# Antibody Fv variants against a Rhizobiaceae NTP pyrophosphohydrolase-related protein

The target is an NTP pyrophosphohydrolase-related protein from Rhizobiaceae.

Target sequence (residues cited without a prefix): MLRDLKEKFEKASAAYANQHAIVRDPDWYILRLQEELGELTQAWNKASGRGRTAGTPIDALRRSLADETADLLGHVLLFAYTTAPRVYRRAKAAVAL

Starting Fv (heavy chain H: and light chain L:, each numbered sequentially): VH: QVQLVQSGAEVKKPGASVKVSCKASGYSIYNSNMNWMRQAPGQGLEWMGWISAKLGKTTYADKFQGRVTFTLDTSISTAYMELSRLRSDDTAVYYCARKGYVFHQKWYWGQGTLVTVSS VL: DVVMTQSPLSLPVTLGQPASISCRSSQSLVDKYGWTKLHWYLQKPGQSPQLLIYLVSNRASGVPDRFSGSGSGTDFTLKISRVEAEDVGVYYCMQIHDQLITFGQGTKLEIK

Nothing here is measured in the laboratory, as all structures and effects on binding are computational predictions.

## H:K99->P

In the starting design, the first template, H:K99 of CDR-H3 rests against H20. Proline at this position is predicted to boost binding greatly. It retains H20 and adds Y16, while the H:F103 backbone gains a hydrogen bond to D71. The ring probably suits this aromatic patch and may also restrain the loop. This mutant becomes the template.

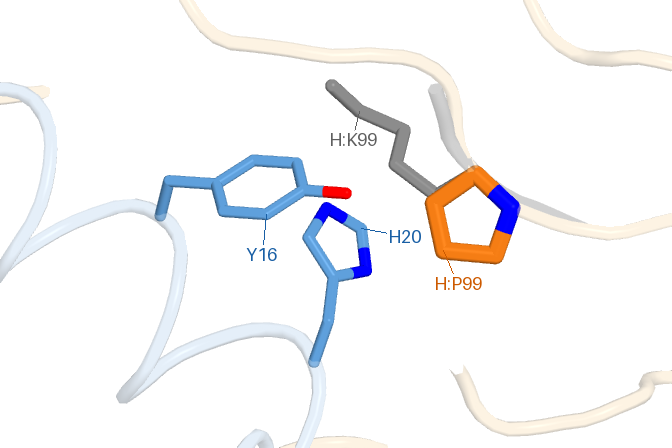
H:K99->P beside Y16 and H20, with the old side chain in gray, the new one in orange and target residues in blue. The close-ups each come from a single predicted structure, whose polar contacts are dashed; some don't hold up in repeat predictions, and the text doesn't count them.

## H:L55->I

H:L55 in CDR-H2 lies against the target loop residues A21 and V23. The predicted effect of isoleucine is negative, and leucine stays. The local contacts persist and offer no explanation, although elsewhere H:W107 leaves H20 and H:F103 loses its backbone hydrogen bond to D71.

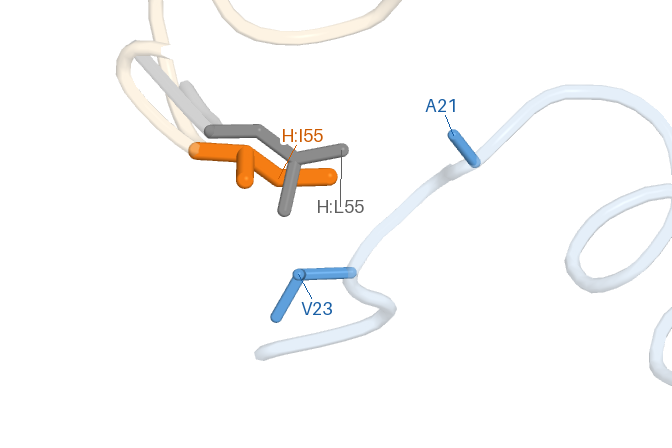
H:L55->I with A21 and V23.

## H:H104->R and L:K37->N

H:H104 in CDR-H3 contacts D67 and hydrogen-bonds to E68 and D71, while L:K37 in CDR-L1 touches Q19. Together, the mutations are predicted to boost binding, and both enter the template. H:R104 forms salt bridges with D67 and D71, L:N37 hydrogen-bonds to Q19, and H:Y101 gains hydrogen bonds to E39 and E68. A full positive charge plausibly suits this acidic helix face better than histidine does, but neither mutation can be credited separately.

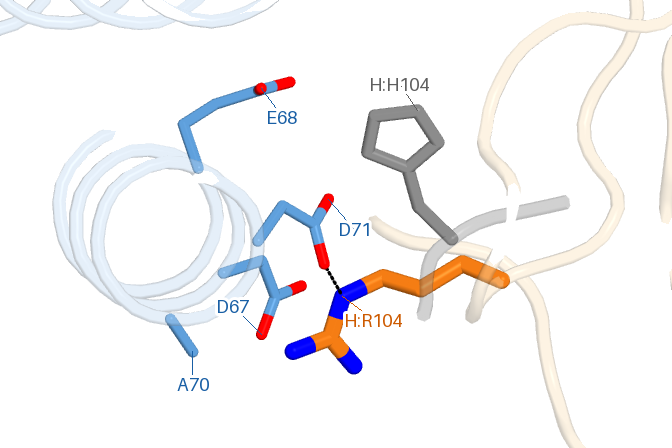
H:H104->R with D67, E68, A70 and D71.

## H:S28->R and H:V102->M

H:S28 in CDR-H1 only grazes L31, whereas H:V102 in CDR-H3 nestles among S13, Y16, W28 and H75. This pair is predicted to diminish binding and is dropped. H:R28 settles against L31, and H:M102 reaches L78 but gives up W28. H:N31 also loses its hydrogen bonding to W28. The longer methionine may disturb the fit around that tryptophan, though the arginine could contribute.

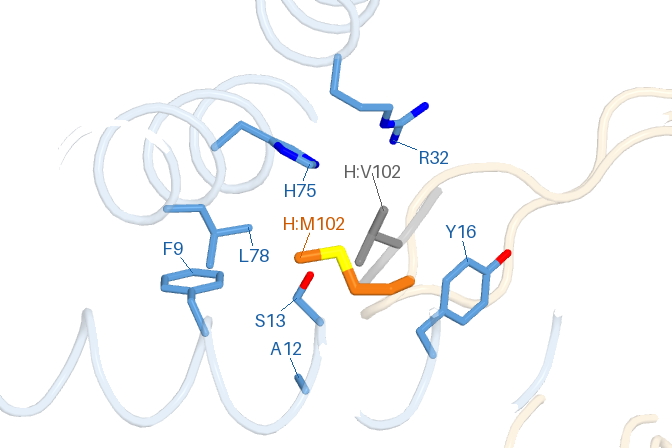
H:V102->M among target residues including S13, Y16, H75 and L78.

## H:Y108->K

H:Y108, at the end of CDR-H3, leans on E39. With lysine the predicted effect is neutral, so the template keeps tyrosine. H:K108 makes a salt bridge with E39, while the H:G100 backbone loses its hydrogen bond to Y16. The charge pair may merely repay the lost contacts and the cost of removing water from charged groups.

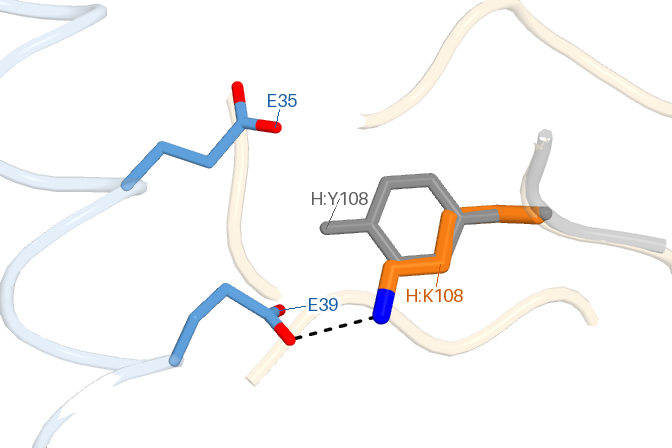
H:Y108->K with E35 and E39.

## L:S61->N

L:S61 in CDR-L2 makes marginal contact with S64 and D67. Asparagine leaves predicted binding about the same and is not adopted. It lies against R63 and S64 and hydrogen-bonds to the A60 backbone, which suggests that extra contact along this stretch of the target is worth little.

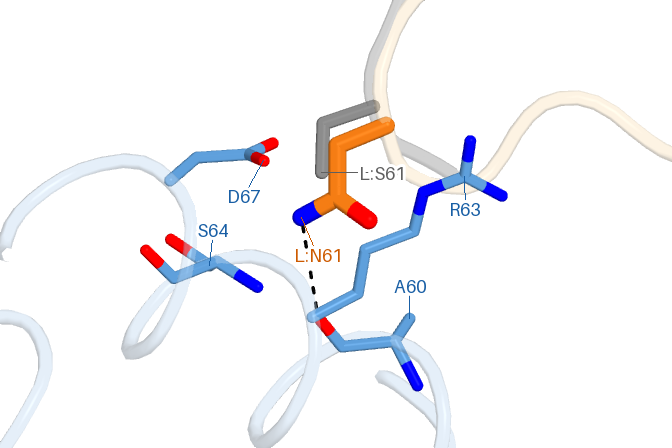
L:S61->N with A60, R63, S64 and D67.

## L:D31->G

L:D31 in CDR-L1 brushes A15 and Q19. Removing its side chain is predicted neither to boost nor to diminish binding, and the template stands. Glycine has no persistent target contact, and L:N37 loses its hydrogen bond to Q19. Neither the aspartate nor that bond appears essential.

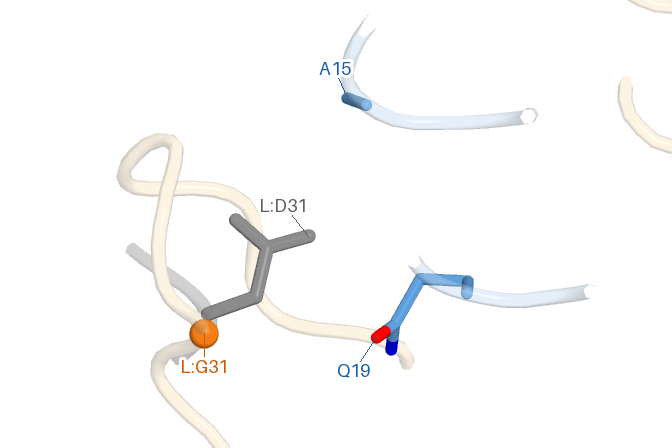
L:D31->G with A15 and Q19.

## H:V102->N and H:Y108->K

This mutant replaces the valine held by S13, Y16, W28 and H75, along with the tyrosine that contacts E39. The predicted effect is negative, and neither mutation is kept. H:K108 again pairs with E39, but H:N102 only skims Y16, E36, D71 and H75, and the hydrogen bonding between H:N31 and W28 disappears. Because the lysine alone is neutral, asparagine is the likelier cause: its polar amide is probably a poor match for a largely aromatic pocket.

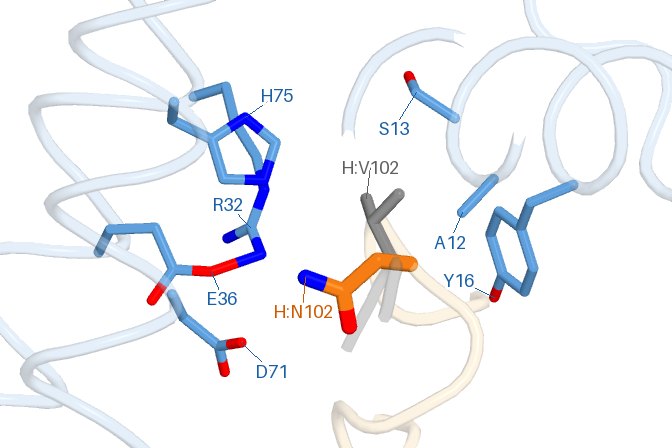
H:V102->N among target residues including Y16, E36, D71 and H75.

## H:G100->D

H:G100 in CDR-H3 hydrogen-bonds through its backbone to Y16 and R32. Aspartate is predicted to diminish binding, so glycine remains. H:D100 gains a salt bridge with R32, but it loses the bond to Y16 and sits close to E35 and E36. Repulsion from this acidic neighborhood and the disturbed backbone bonding probably outweigh the new charge pair.

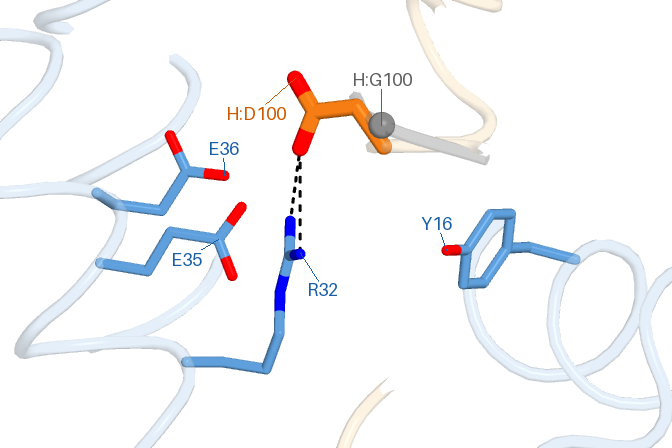
H:G100->D with Y16, R32, E35 and E36.

## H:W50->V

H:W50 in CDR-H2 touches A21. Predicted binding is essentially unchanged with valine, which is not carried forward. The smaller residue has no stable target contact, while L:Q99 trades its hydrogen bond to the N18 backbone for one to the Q19 backbone, and H:R104 adds a salt bridge with E68. The tryptophan contact seems either minor or readily compensated.

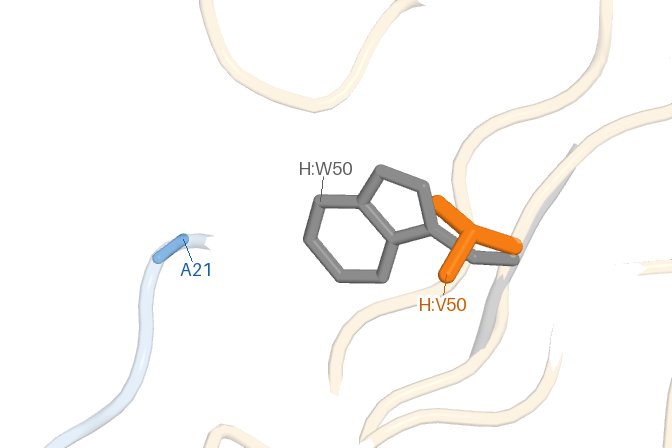
H:W50->V with A21.

## H:V102->W and L:Y33->W

Tryptophan replaces both H:V102, in its pocket of S13, Y16, W28 and H75, and L:Y33 of CDR-L1, which lies along A14, A15 and N18. The predicted effect is strongly negative, and the template is retained. H:W102 adds F9 and A12 but loses W28, and L:W33 extends to K11. Meanwhile H:F103 comes away from D71, G74 and H75. Bulk at H:102 may displace the neighboring phenylalanine, although the light-chain mutation cannot be ruled out.

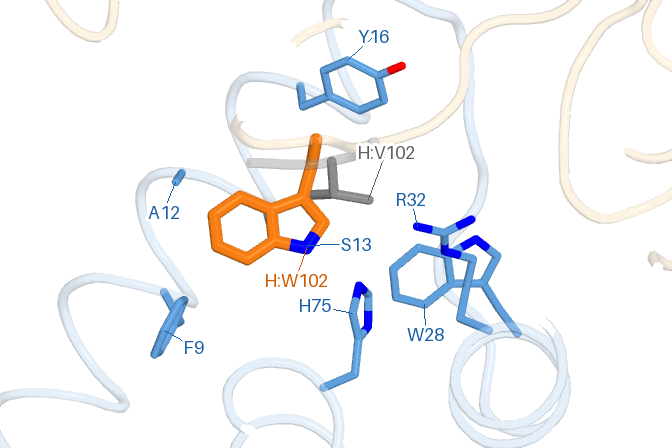
H:V102->W among target residues including F9, A12, Y16, W28 and H75.

## L:I96->T

In the template, L:I96 of CDR-L3 makes only glancing contact with Q19 and H20. Threonine has a neutral predicted effect and is not retained. It engages both residues more closely and hydrogen-bonds to Q19. That bond may do little more than replace those the polar groups would make with water.

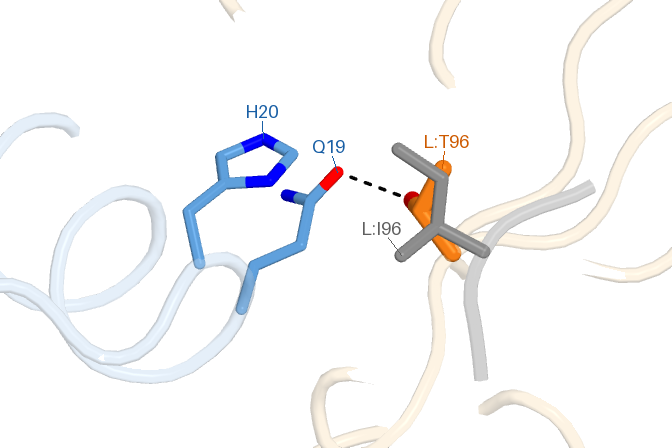
L:I96->T with Q19 and H20.

## H:N31->V and H:N33->P

In CDR-H1, H:N31 hydrogen-bonds to W28 and rests on W28 and L31, while H:N33 hydrogen-bonds to the H20 backbone. The double mutant is predicted to bind about as well as the template, which stays. H:V31 keeps the backbone bond to W28 and contacts L31 and R32, and H:P33 lies against H20 and A21. Nonpolar packing apparently makes up for the lost side-chain hydrogen bonds, though opposing effects could also cancel.

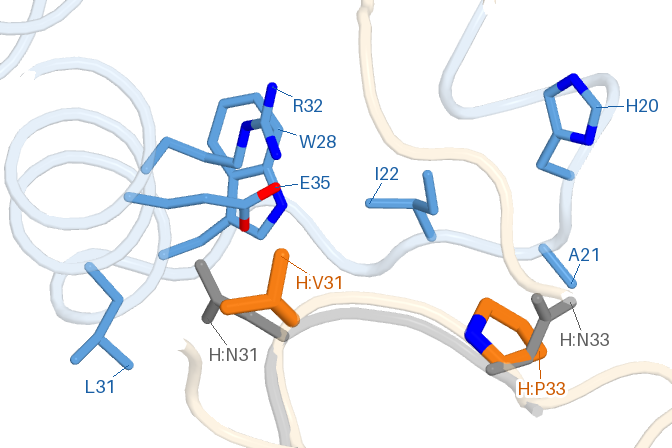
H:N31->V and H:N33->P among target residues including H20, A21, W28, L31 and R32.

## H:W50->D and H:R104->K

H:W50 contacts A21, and H:R104 forms salt bridges with D67 and D71. The combination is predicted to diminish binding sharply and is discarded. H:D50 makes no lasting contact, H:K104 holds only D67, and H:F103 loses G74 and H75. Lysine may be unable to span the carboxylates as arginine's broad guanidinium group does. However, tolerance of valine at H:50 does not establish tolerance of a charge there, so either mutation could be responsible.

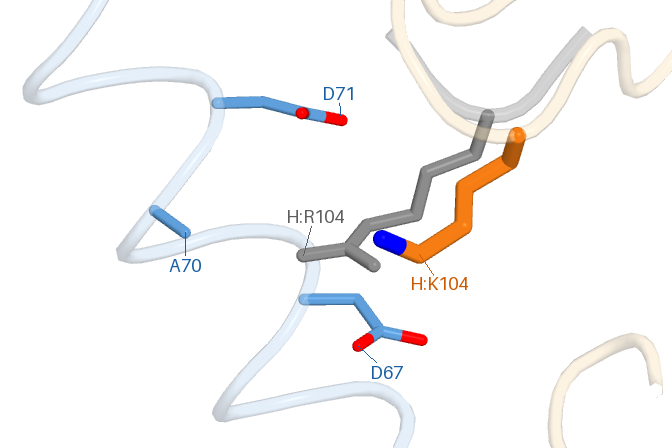
H:R104->K with D67, A70 and D71.

## H:Y101->S

H:Y101 in CDR-H3 lies against E68 and hydrogen-bonds to it and to E39. For serine the predicted effect is positive, and this mutant becomes the template. H:S101 has only faint contact with Y16, R32 and D71, but H:R104 gains a salt bridge with E68 and H:V2 now packs against E39. Removing the ring may free these glutamates for other partners, so the benefit is probably indirect.

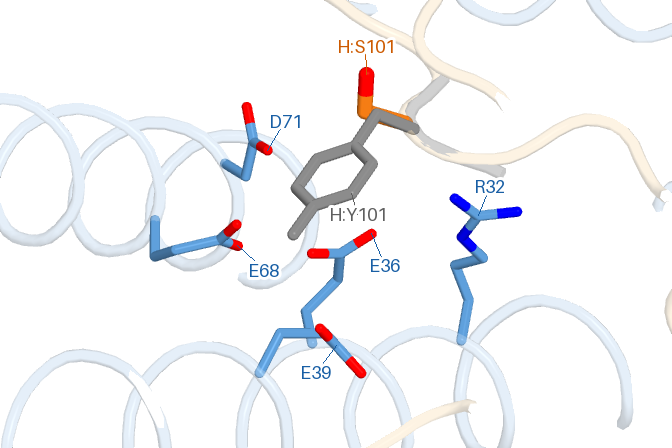
H:Y101->S with R32, E36, E39, E68 and D71.

## H:G100->D in the H:S101 template

With serine beside it, H:G100 still bonds through its backbone to Y16 and R32. Aspartate is again predicted to diminish binding and is rejected. It keeps the backbone bond to R32, now without a salt bridge, and lies near E35. Both it and H:P99 lose their backbone bonds to Y16. Charge repulsion and weakened contact with Y16 are thus plausible causes in both templates.

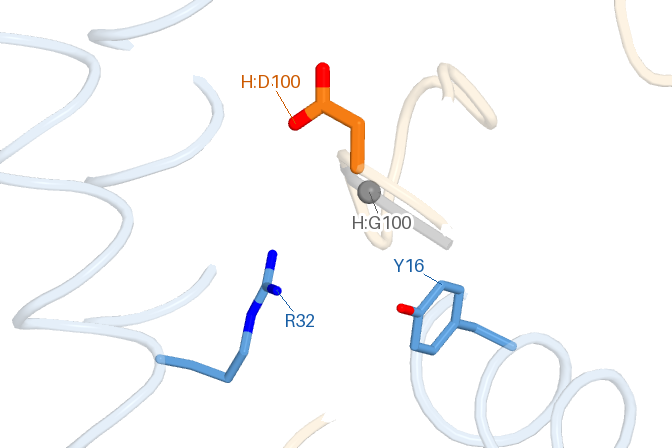
H:G100->D with Y16 and R32.

## H:R104->A and H:W107->H

H:R104 now rests on D67 and forms salt bridges with E68 and D71, while H:W107, also in CDR-H3, contacts H20. These mutations have a negative predicted effect, and the template is unchanged. H:A104 touches D67 and bonds to D71 through its backbone but cannot form salt bridges, and H:H107 no longer holds H20. Lost charge pairing is a likely cause, though its share cannot be separated from that of the missing tryptophan.

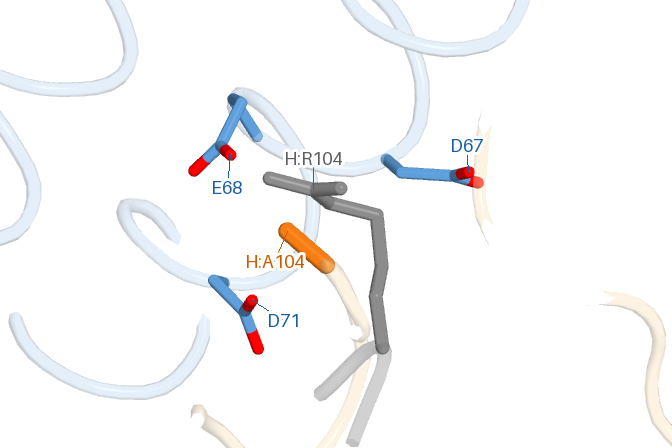
H:R104->A with D67, E68 and D71, the old binder superimposed on the new pose.

## The best design and what the predictions favor

The best design carries H:K99->P, H:Y101->S, H:H104->R and L:K37->N. It is predicted to bind far better than the starting Fv, and its interface is modelled with confidence.

Its sequences are: VH: QVQLVQSGAEVKKPGASVKVSCKASGYSIYNSNMNWMRQAPGQGLEWMGWISAKLGKTTYADKFQGRVTFTLDTSISTAYMELSRLRSDDTAVYYCARPGSVFRQKWYWGQGTLVTVSS VL: DVVMTQSPLSLPVTLGQPASISCRSSQSLVDKYGWTNLHWYLQKPGQSPQLLIYLVSNRASGVPDRFSGSGSGTDFTLKISRVEAEDVGVYYCMQIHDQLITFGQGTKLEIK

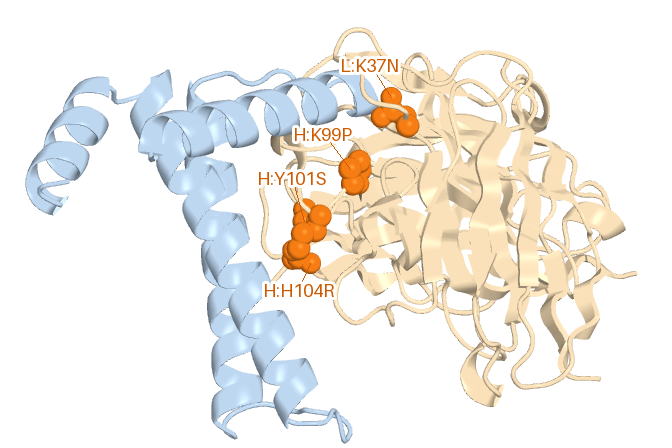
The final complex, with the target in pale blue, the binder in pale orange and side chains that differ from the start as orange spheres.

The predictions favor an interface carried by CDR-H3. Proline at H:99 fits against Y16 and H20, and glycine at H:100 offers its backbone to Y16 and R32. A small serine is preferred to tyrosine at H:101, and a compact nonpolar valine at H:102 suits the pocket of S13, Y16, W28 and H75. Arginine at H:104 complements the acidic patch of D67, E68 and D71, although this position is only ever mutated alongside another. H:F103 is never varied, but both large predicted losses coincide with its withdrawal from G74 and H75, which argues for preserving its aromatic packing.

At H:55, leucine is favored over isoleucine. The single mutations at H:50, H:108, L:31, L:61 and L:96 are tolerated without predicted gain, even where they add a hydrogen bond or salt bridge. The predictions disfavor a negative charge at H:100 and, on the evidence of double mutants, longer, bulkier or polar side chains at H:102 and the loss of arginine at H:104.